# Minibinder substitutions against a Janibacter LuxR regulator

The target is a LuxR family transcriptional regulator from Janibacter.

Target sequence: MRDQPIRVLLVDDDPLVRSGVRLMLEASADLLVVGDVGSGEEAVPAVQAHRPDVVLMDYRMGELNGIQAIAELRRLDRPPRVVLLTTFDLGDLPLQAVRAGADGFLLKTAGPDEIAQAVRDAAAGHAPMSPASARHVLTHVRSDVADGRRAEAVQRVEVLSDREREVCVLMARGATTASAAAELFVSESTVKTHLRSAEAKLRVGSRAELAILVDRAGLV

Starting binder: SSERERREREKQRELYRELAELVDKFDDLEEENGDDDDDEDDAELVFAIIEAYRKYERQMRELQ

Predicted complex (target, then binder):
Amino acid sequence: MRDQPIRVLLVDDDPLVRSGVRLMLEASADLLVVGDVGSGEEAVPAVQAHRPDVVLMDYRMGELNGIQAIAELRRLDRPPRVVLLTTFDLGDLPLQAVRAGADGFLLKTAGPDEIAQAVRDAAAGHAPMSPASARHVLTHVRSDVADGRRAEAVQRVEVLSDREREVCVLMARGATTASAAAELFVSESTVKTHLRSAEAKLRVGSRAELAILVDRAGLV
Amino acid sequence: SSERERREREKQRELYRELAELVDKFDDLEEENGDDDDDEDDAELVFAIIEAYRKYERQMRELQ
């Protein structure tokens, strides 16, 4: 429940864009445009002066582009939410925007209701973005998650003794305790002891979890 | 200082786990739906993943 309007700052070097977006936002009583500036260099002083909740920022602005301006805004004590506006042809831009800390990404061809809703979504902590841009970012995020899981698994298996590691590798490949014992020239009781110790060290609750971890660590 | 680093690393691991769970949920939905395109449910989950990723990335920068 919001008693005050969402305070918006516009940053775009085209005065027609600034006027047009202002008109679109002013149609909504819950939105207030508290200022507008024509360059990325003016963004930080304007944020400090107006203390907006949301900044709508053009990507292409002279010397300091919108990505660089986001990085500067993020260093403030109370950084605003930032939604980037762009003409089209995104390439890596949505990923770069997300990594720099942008809270959303829209095309300038967006209609008035879409722009107003993106401002509300960003103020609420959501990430307004077209489905195509979102899928591009998701592909990279999935790769980062996979890499992080690999690094964590590698670190976790370092606690294993050489024998525990050998047992875990054989079990992850589908060996029985009998076949692992035969291959390692030890008793089945010894294999079970190593396996129990490894499961305790790794904090796994099943052989399936063990196999997943060993595979992630690159041991199989 | 060592205590602060331990707390920040724990927070980073929590954010990573939340992110990874969302990605797993998305992967499970795509596997079940196959070639069907239920954009509204997928879009909400994708936006949740992006938000979790932004929180995780922000925490990573704070550890520098």

All structures and binding changes here are computed predictions, unconfirmed by measurement.

## Charged and polar positions on the two helices

Q: If the starting binder acquires D27Q, which way does predicted binding move?

A: Downward, so the parent sequence stays. D27, on binder helix 1, forms a salt bridge with target R142, which neutral glutamine cannot do. The lost charge is a plausible cause, though the variant cannot be placed reliably on the target.

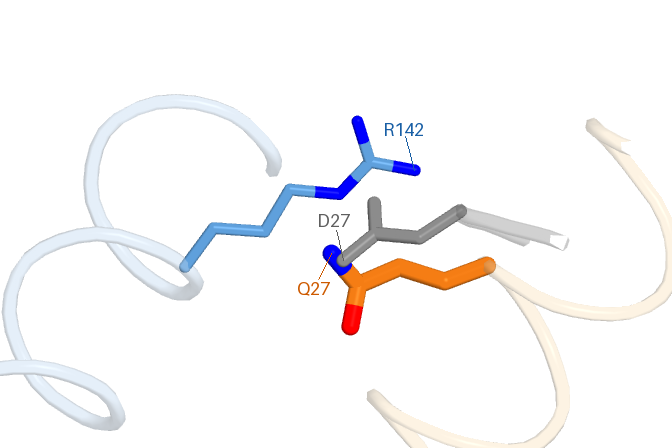
D27Q beside target R142, with the old side chain gray, the new one orange and target residues blue. Dashes in these pictures mark polar contacts in a single prediction; the discussion ignores those that don't recur across predictions.

Q: Is D42Q+R54K expected to enhance or reduce affinity?

A: It is expected to enhance it, and both substitutions carry forward. Binder position 42 has no steady contact either way. On helix 2, K54 keeps the arginine's salt bridge to target D103 and its contact with V98, but loses a hydrogen bond to the A102 backbone. Binder Y53 also gains contact with target L95. These changes do not clearly explain the gain.

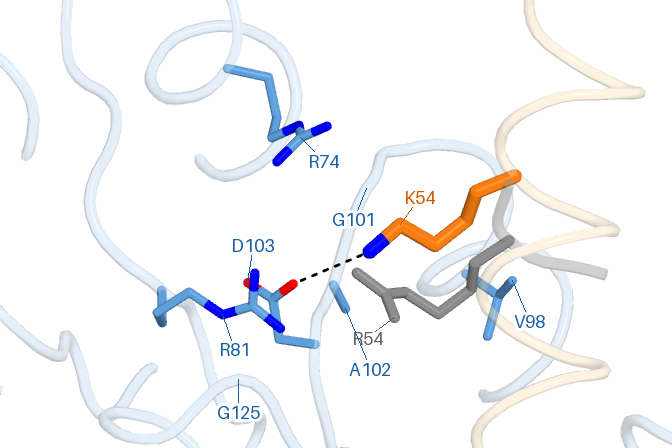
R54K among target residues including V98, A102 and D103.

Q: Does E57L give the target a stronger predicted partner than the parent sequence?

A: Yes, and it is kept. Binder E57 forms a salt bridge with target R99 but sits near the like charge of D144. Leucine still rests against R99, and removing the repulsion may outweigh losing the bridge. Elsewhere, binder loop residues D35 and D37 gain salt bridges to target R135, while Y53 loses its contact with L95.

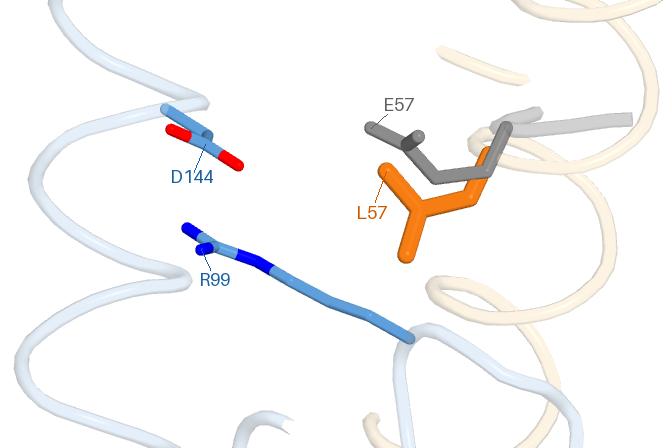
E57L with target R99 and D144.

## Helix 1, the loop and their neighbors

Q: Suppose the parent sequence acquires A20N+F26R. Where does predicted binding go?

A: Sharply downward, with no dependable bound structure, and the pair is dropped. Binder A20 only grazes target V145 and R149, while F26 lies against L138 and R142. Arginine at 26 would replace a hydrophobic ring with a positive charge beside another, a likely cost, although A20N may contribute.

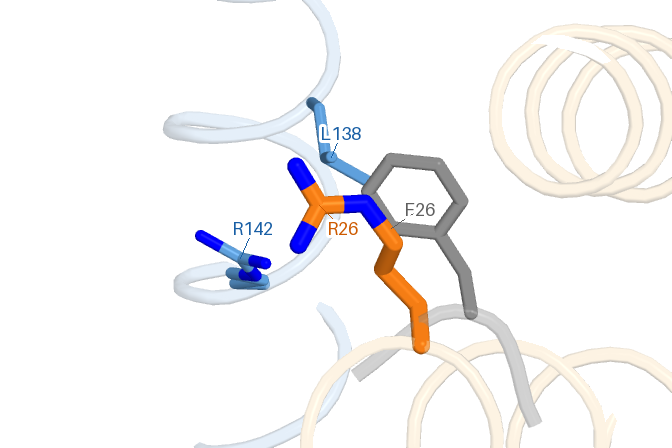
F26R with target L138 and R142.

Q: Should D24G+D37N raise or lower expected affinity?

A: It should lower it, so neither is kept. Binder G24 loses the salt bridge to target R149. In the loop, D37 touches target P131 and pairs with R135, whereas N37 only brushes R135. Either lost charge could matter, and glycine may also loosen helix 1.

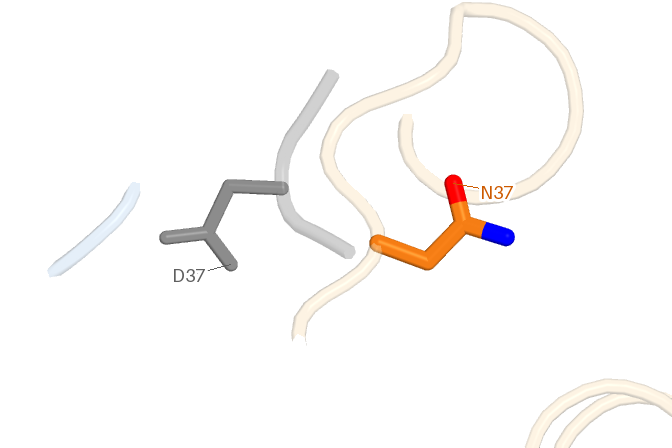
D37N, with the old binder laid onto the new pose and no target residue near enough to draw.

Q: Is the R17S+Y53M variant predicted to be a stronger partner?

A: No, a much weaker one, with an uncertain placement, and it is discarded. Binder R17 has no steady target contact. Y53, on helix 2, lies against target V98 and V141 and hydrogen-bonds to D144. Methionine has neither ring nor hydroxyl, making it the likelier cause.

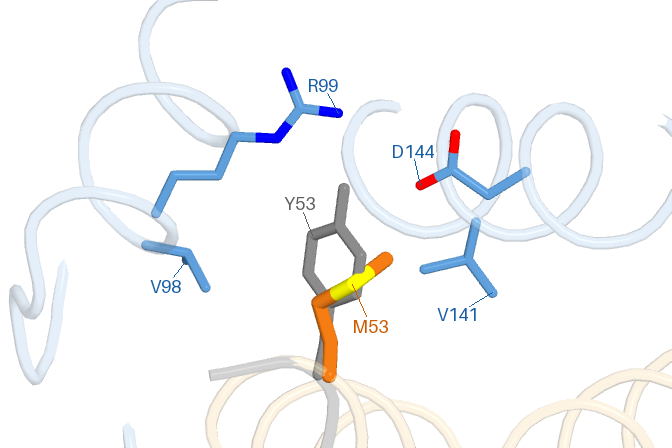
Y53M with target V98, R99, V141 and D144.

Q: With A20S+L45V added, which direction does modelled binding take?

A: Steeply downward, and the parent sequence stands. Binder S20 gains hydrogen bonds to target R149, while position 45 has no steady contact before or after, so the contacts do not explain the loss. Valine is a poorer helix former than leucine and may unsettle helix 2.

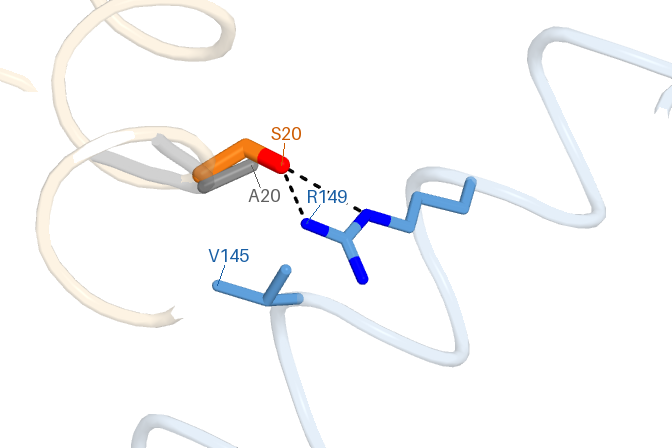
A20S with target V145 and R149.

## Around target V145

Q: Is Y16P+V23I expected to be affinity-enhancing or affinity-reducing?

A: Strongly reducing, with no trustworthy binding arrangement, so it is set aside. Binder Y16 lies along target V145, G148 and R149 and hydrogen-bonds to the backbone there. V23 only skims target V141, R142 and V145. Proline probably disrupts helix 1 as well as removing the ring, though V23I is not tested separately.

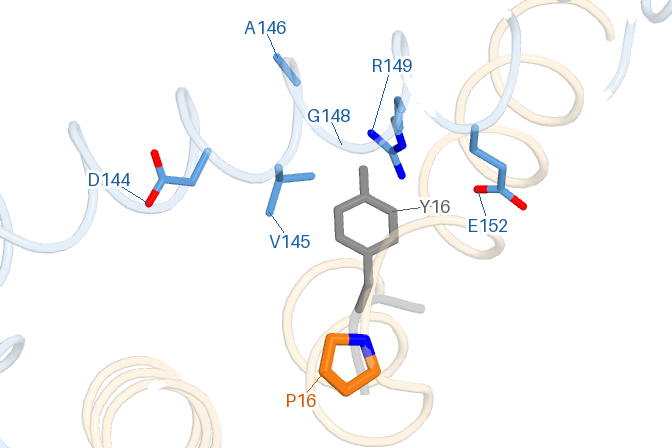
Y16P near target V145, G148 and R149, with the variant laid onto the earlier design's pose.

Q: Does Y16T+D27E+R58F make a stronger partner in the predictions?

A: No, a weaker one, and none of the three is retained. Binder E27 preserves the salt bridge to target R142. F58 removes a positive charge near target R74 but finds no steady contact. T16 loses the tyrosine's contacts, suggesting that it is too short to reach V145.

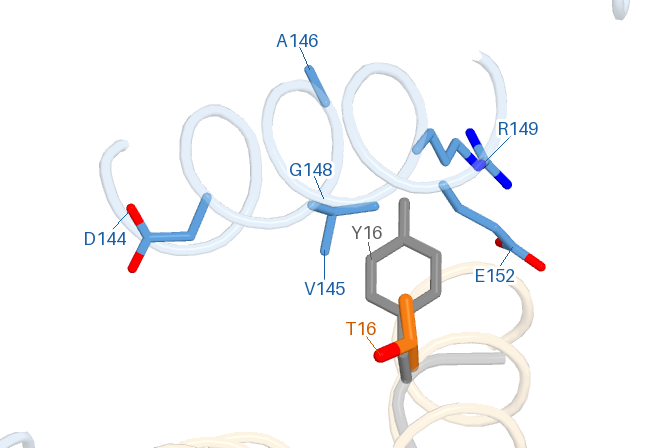
Y16T near target V145, G148 and R149.

Q: If the parent sequence takes Y16R alone, how does predicted binding respond?

A: It falls a long way, and Y16 stays. Binder R16 touches only target G148, giving up V145, R149 and the backbone hydrogen bonds. Length alone is apparently insufficient, and a positive charge may be unwelcome near R149.

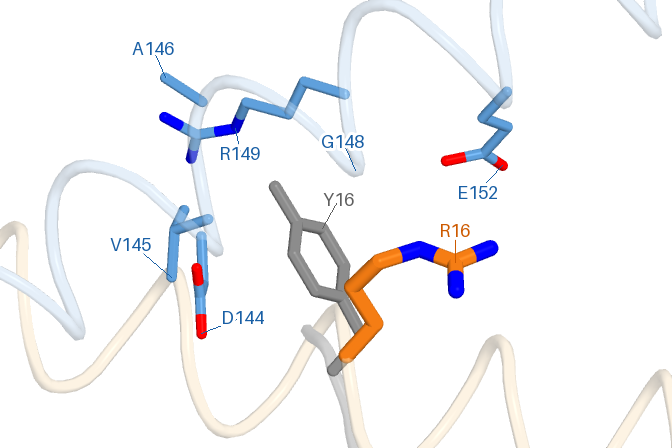
Y16R near target V145, G148 and R149.

Q: Is Y16M+E51I expected to strengthen or weaken binding?

A: It is expected to strengthen it, giving a new parent sequence. Binder M16 loses the hydrogen bonds but keeps contact with target V145, which T16 and R16 do not. On helix 2, I51 removes a negative charge near target D103 and lightly touches G125. That relief may supply the gain, with methionine simply tolerated.

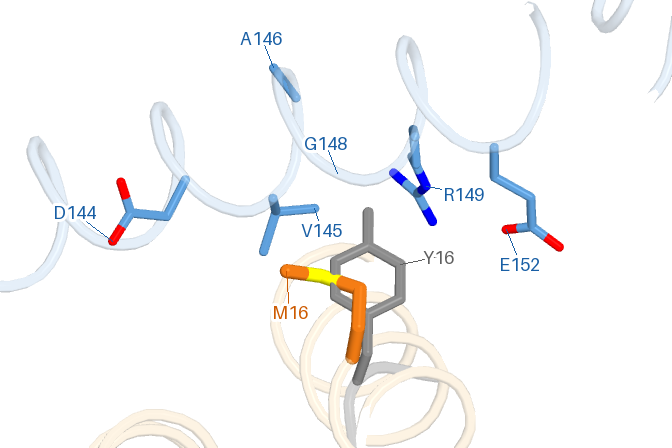
Y16M near target V145, G148 and R149.

## Helix 2 and the target loop at H126

Q: Would F47Y+Y53Q give the target a stronger predicted partner?

A: No, a far weaker one whose position is uncertain, so it is not adopted. Binder F47 rests on target G125, H126 and A127, and tyrosine adds a hydroxyl there. Q53 removes the ring that covers target V141 and presents a hydroxyl to D144. Together with the Y53M variant, this suggests that Y53 matters, although neither variant isolates it.

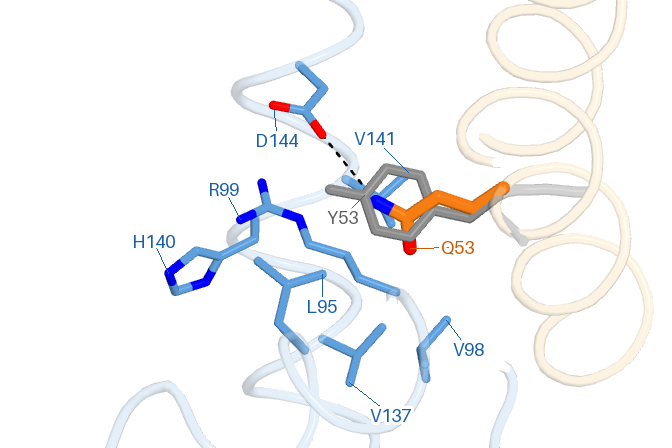
Y53Q among target residues including V137, V141 and D144.

Q: Where does predicted binding move on adding A20S+D35P+F47N?

A: Upward, and all three carry forward. Binder N47 hydrogen-bonds to target H126 and the A127 backbone, so a small polar side chain may suit this loop. P35 gives up a salt bridge to target R135, and S20, like alanine, only grazes V145 and R149. Credit cannot be assigned, but serine's presence here makes L45V the likelier problem in A20S+L45V.

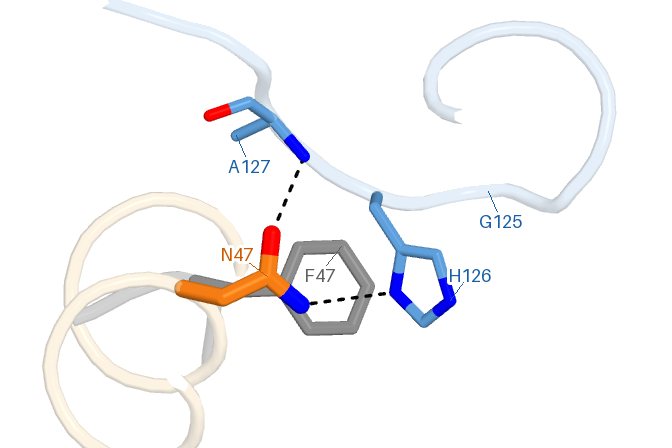
F47N with target G125, H126 and A127.

Q: Is E30W+I50V+R61E expected to enhance or reduce affinity?

A: It is expected to reduce it greatly, and the parent sequence remains. Binder W30 trades a salt bridge with target R142 for contact with P131, A132 and R135. The smaller V50 keeps target A127 but exchanges M129 for V98. E61 turns repulsion from target R74 into a salt bridge. Binder R13 newly pairs with target E152, but D24 loses R149, hinting that helix 1 shifts.

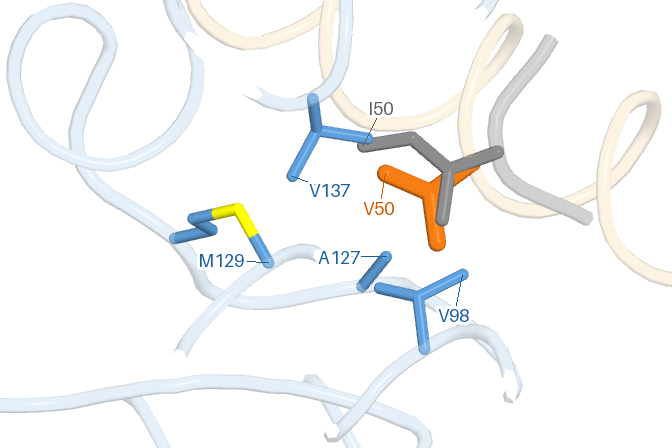
I50V with target V98, A127, M129 and V137.

Q: Does V46L+R61E make a stronger predicted partner than the parent sequence?

A: Yes, and both are kept. Binder L46 stays against target L138, and E61 again pairs with R74. Binder N47, I50 and K54 gain contacts with target A127, V137 and A102, respectively, suggesting that helix 2 sits more snugly. R61E appears with both outcomes, so the preceding loss probably comes from E30W, I50V or both.

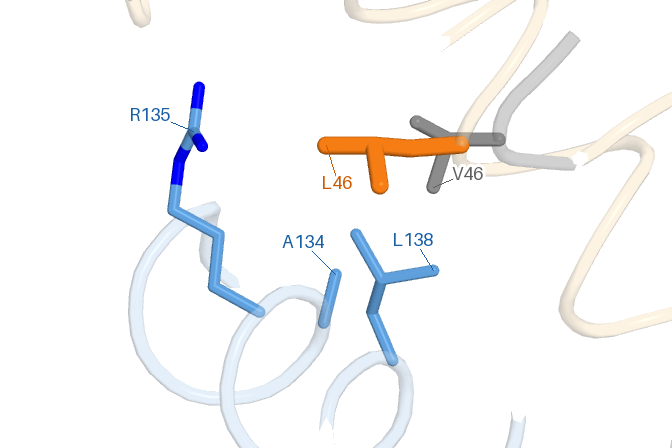
V46L with target A134, R135 and L138.

## The complete interface

The V46L+R61E variant is the best overall. It is predicted to bind far better than the starting binder, with a confidently modelled interface.

Final binder: SSERERREREKQRELMRELSELVDKFDDLEEENGPDDDDEDQAELLNAIIIAYKKYLRQMEELQ

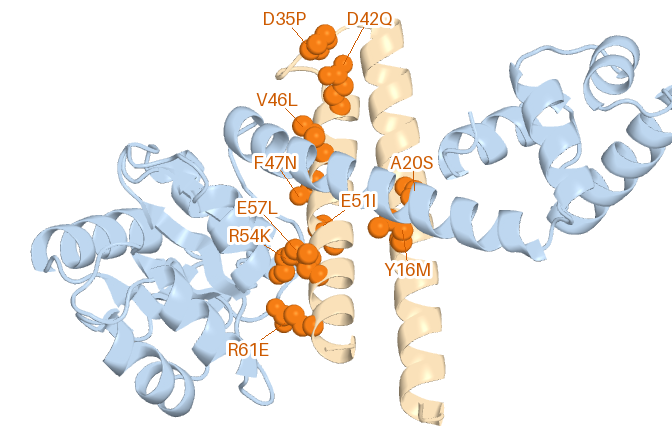
The final complex, with the target pale blue, the binder pale orange and side chains that differ from the start as orange spheres.

The predictions favor hydrophobic cover along the target helix bearing V137, L138, V141 and V145, supplied by binder M16, L19, F26, L46, I49, I50 and Y53. Tyrosine at 53 also hydrogen-bonds to target D144, while an uncharged side chain long enough to reach V145 appears to suit position 16.

Around this patch, they favor acids facing the target's arginines: binder D24 with R149, D27 with R142, E30 with R135 and R142, D37 with R135, and E61 with R74. Binder K54 supplies a positive charge for target D103, N47 hydrogen-bonds to the H126 loop, and leucine at 57 avoids placing an acid near target D144.

They disfavor arginine at binder position 16 and, on evidence from combined substitutions, proline or threonine at 16, arginine at 26, valine at 45 and replacement of Y53. Removing the acids at 24, 27, 30 or 37 also accompanies weaker predicted binding, though only D27Q tests this alone.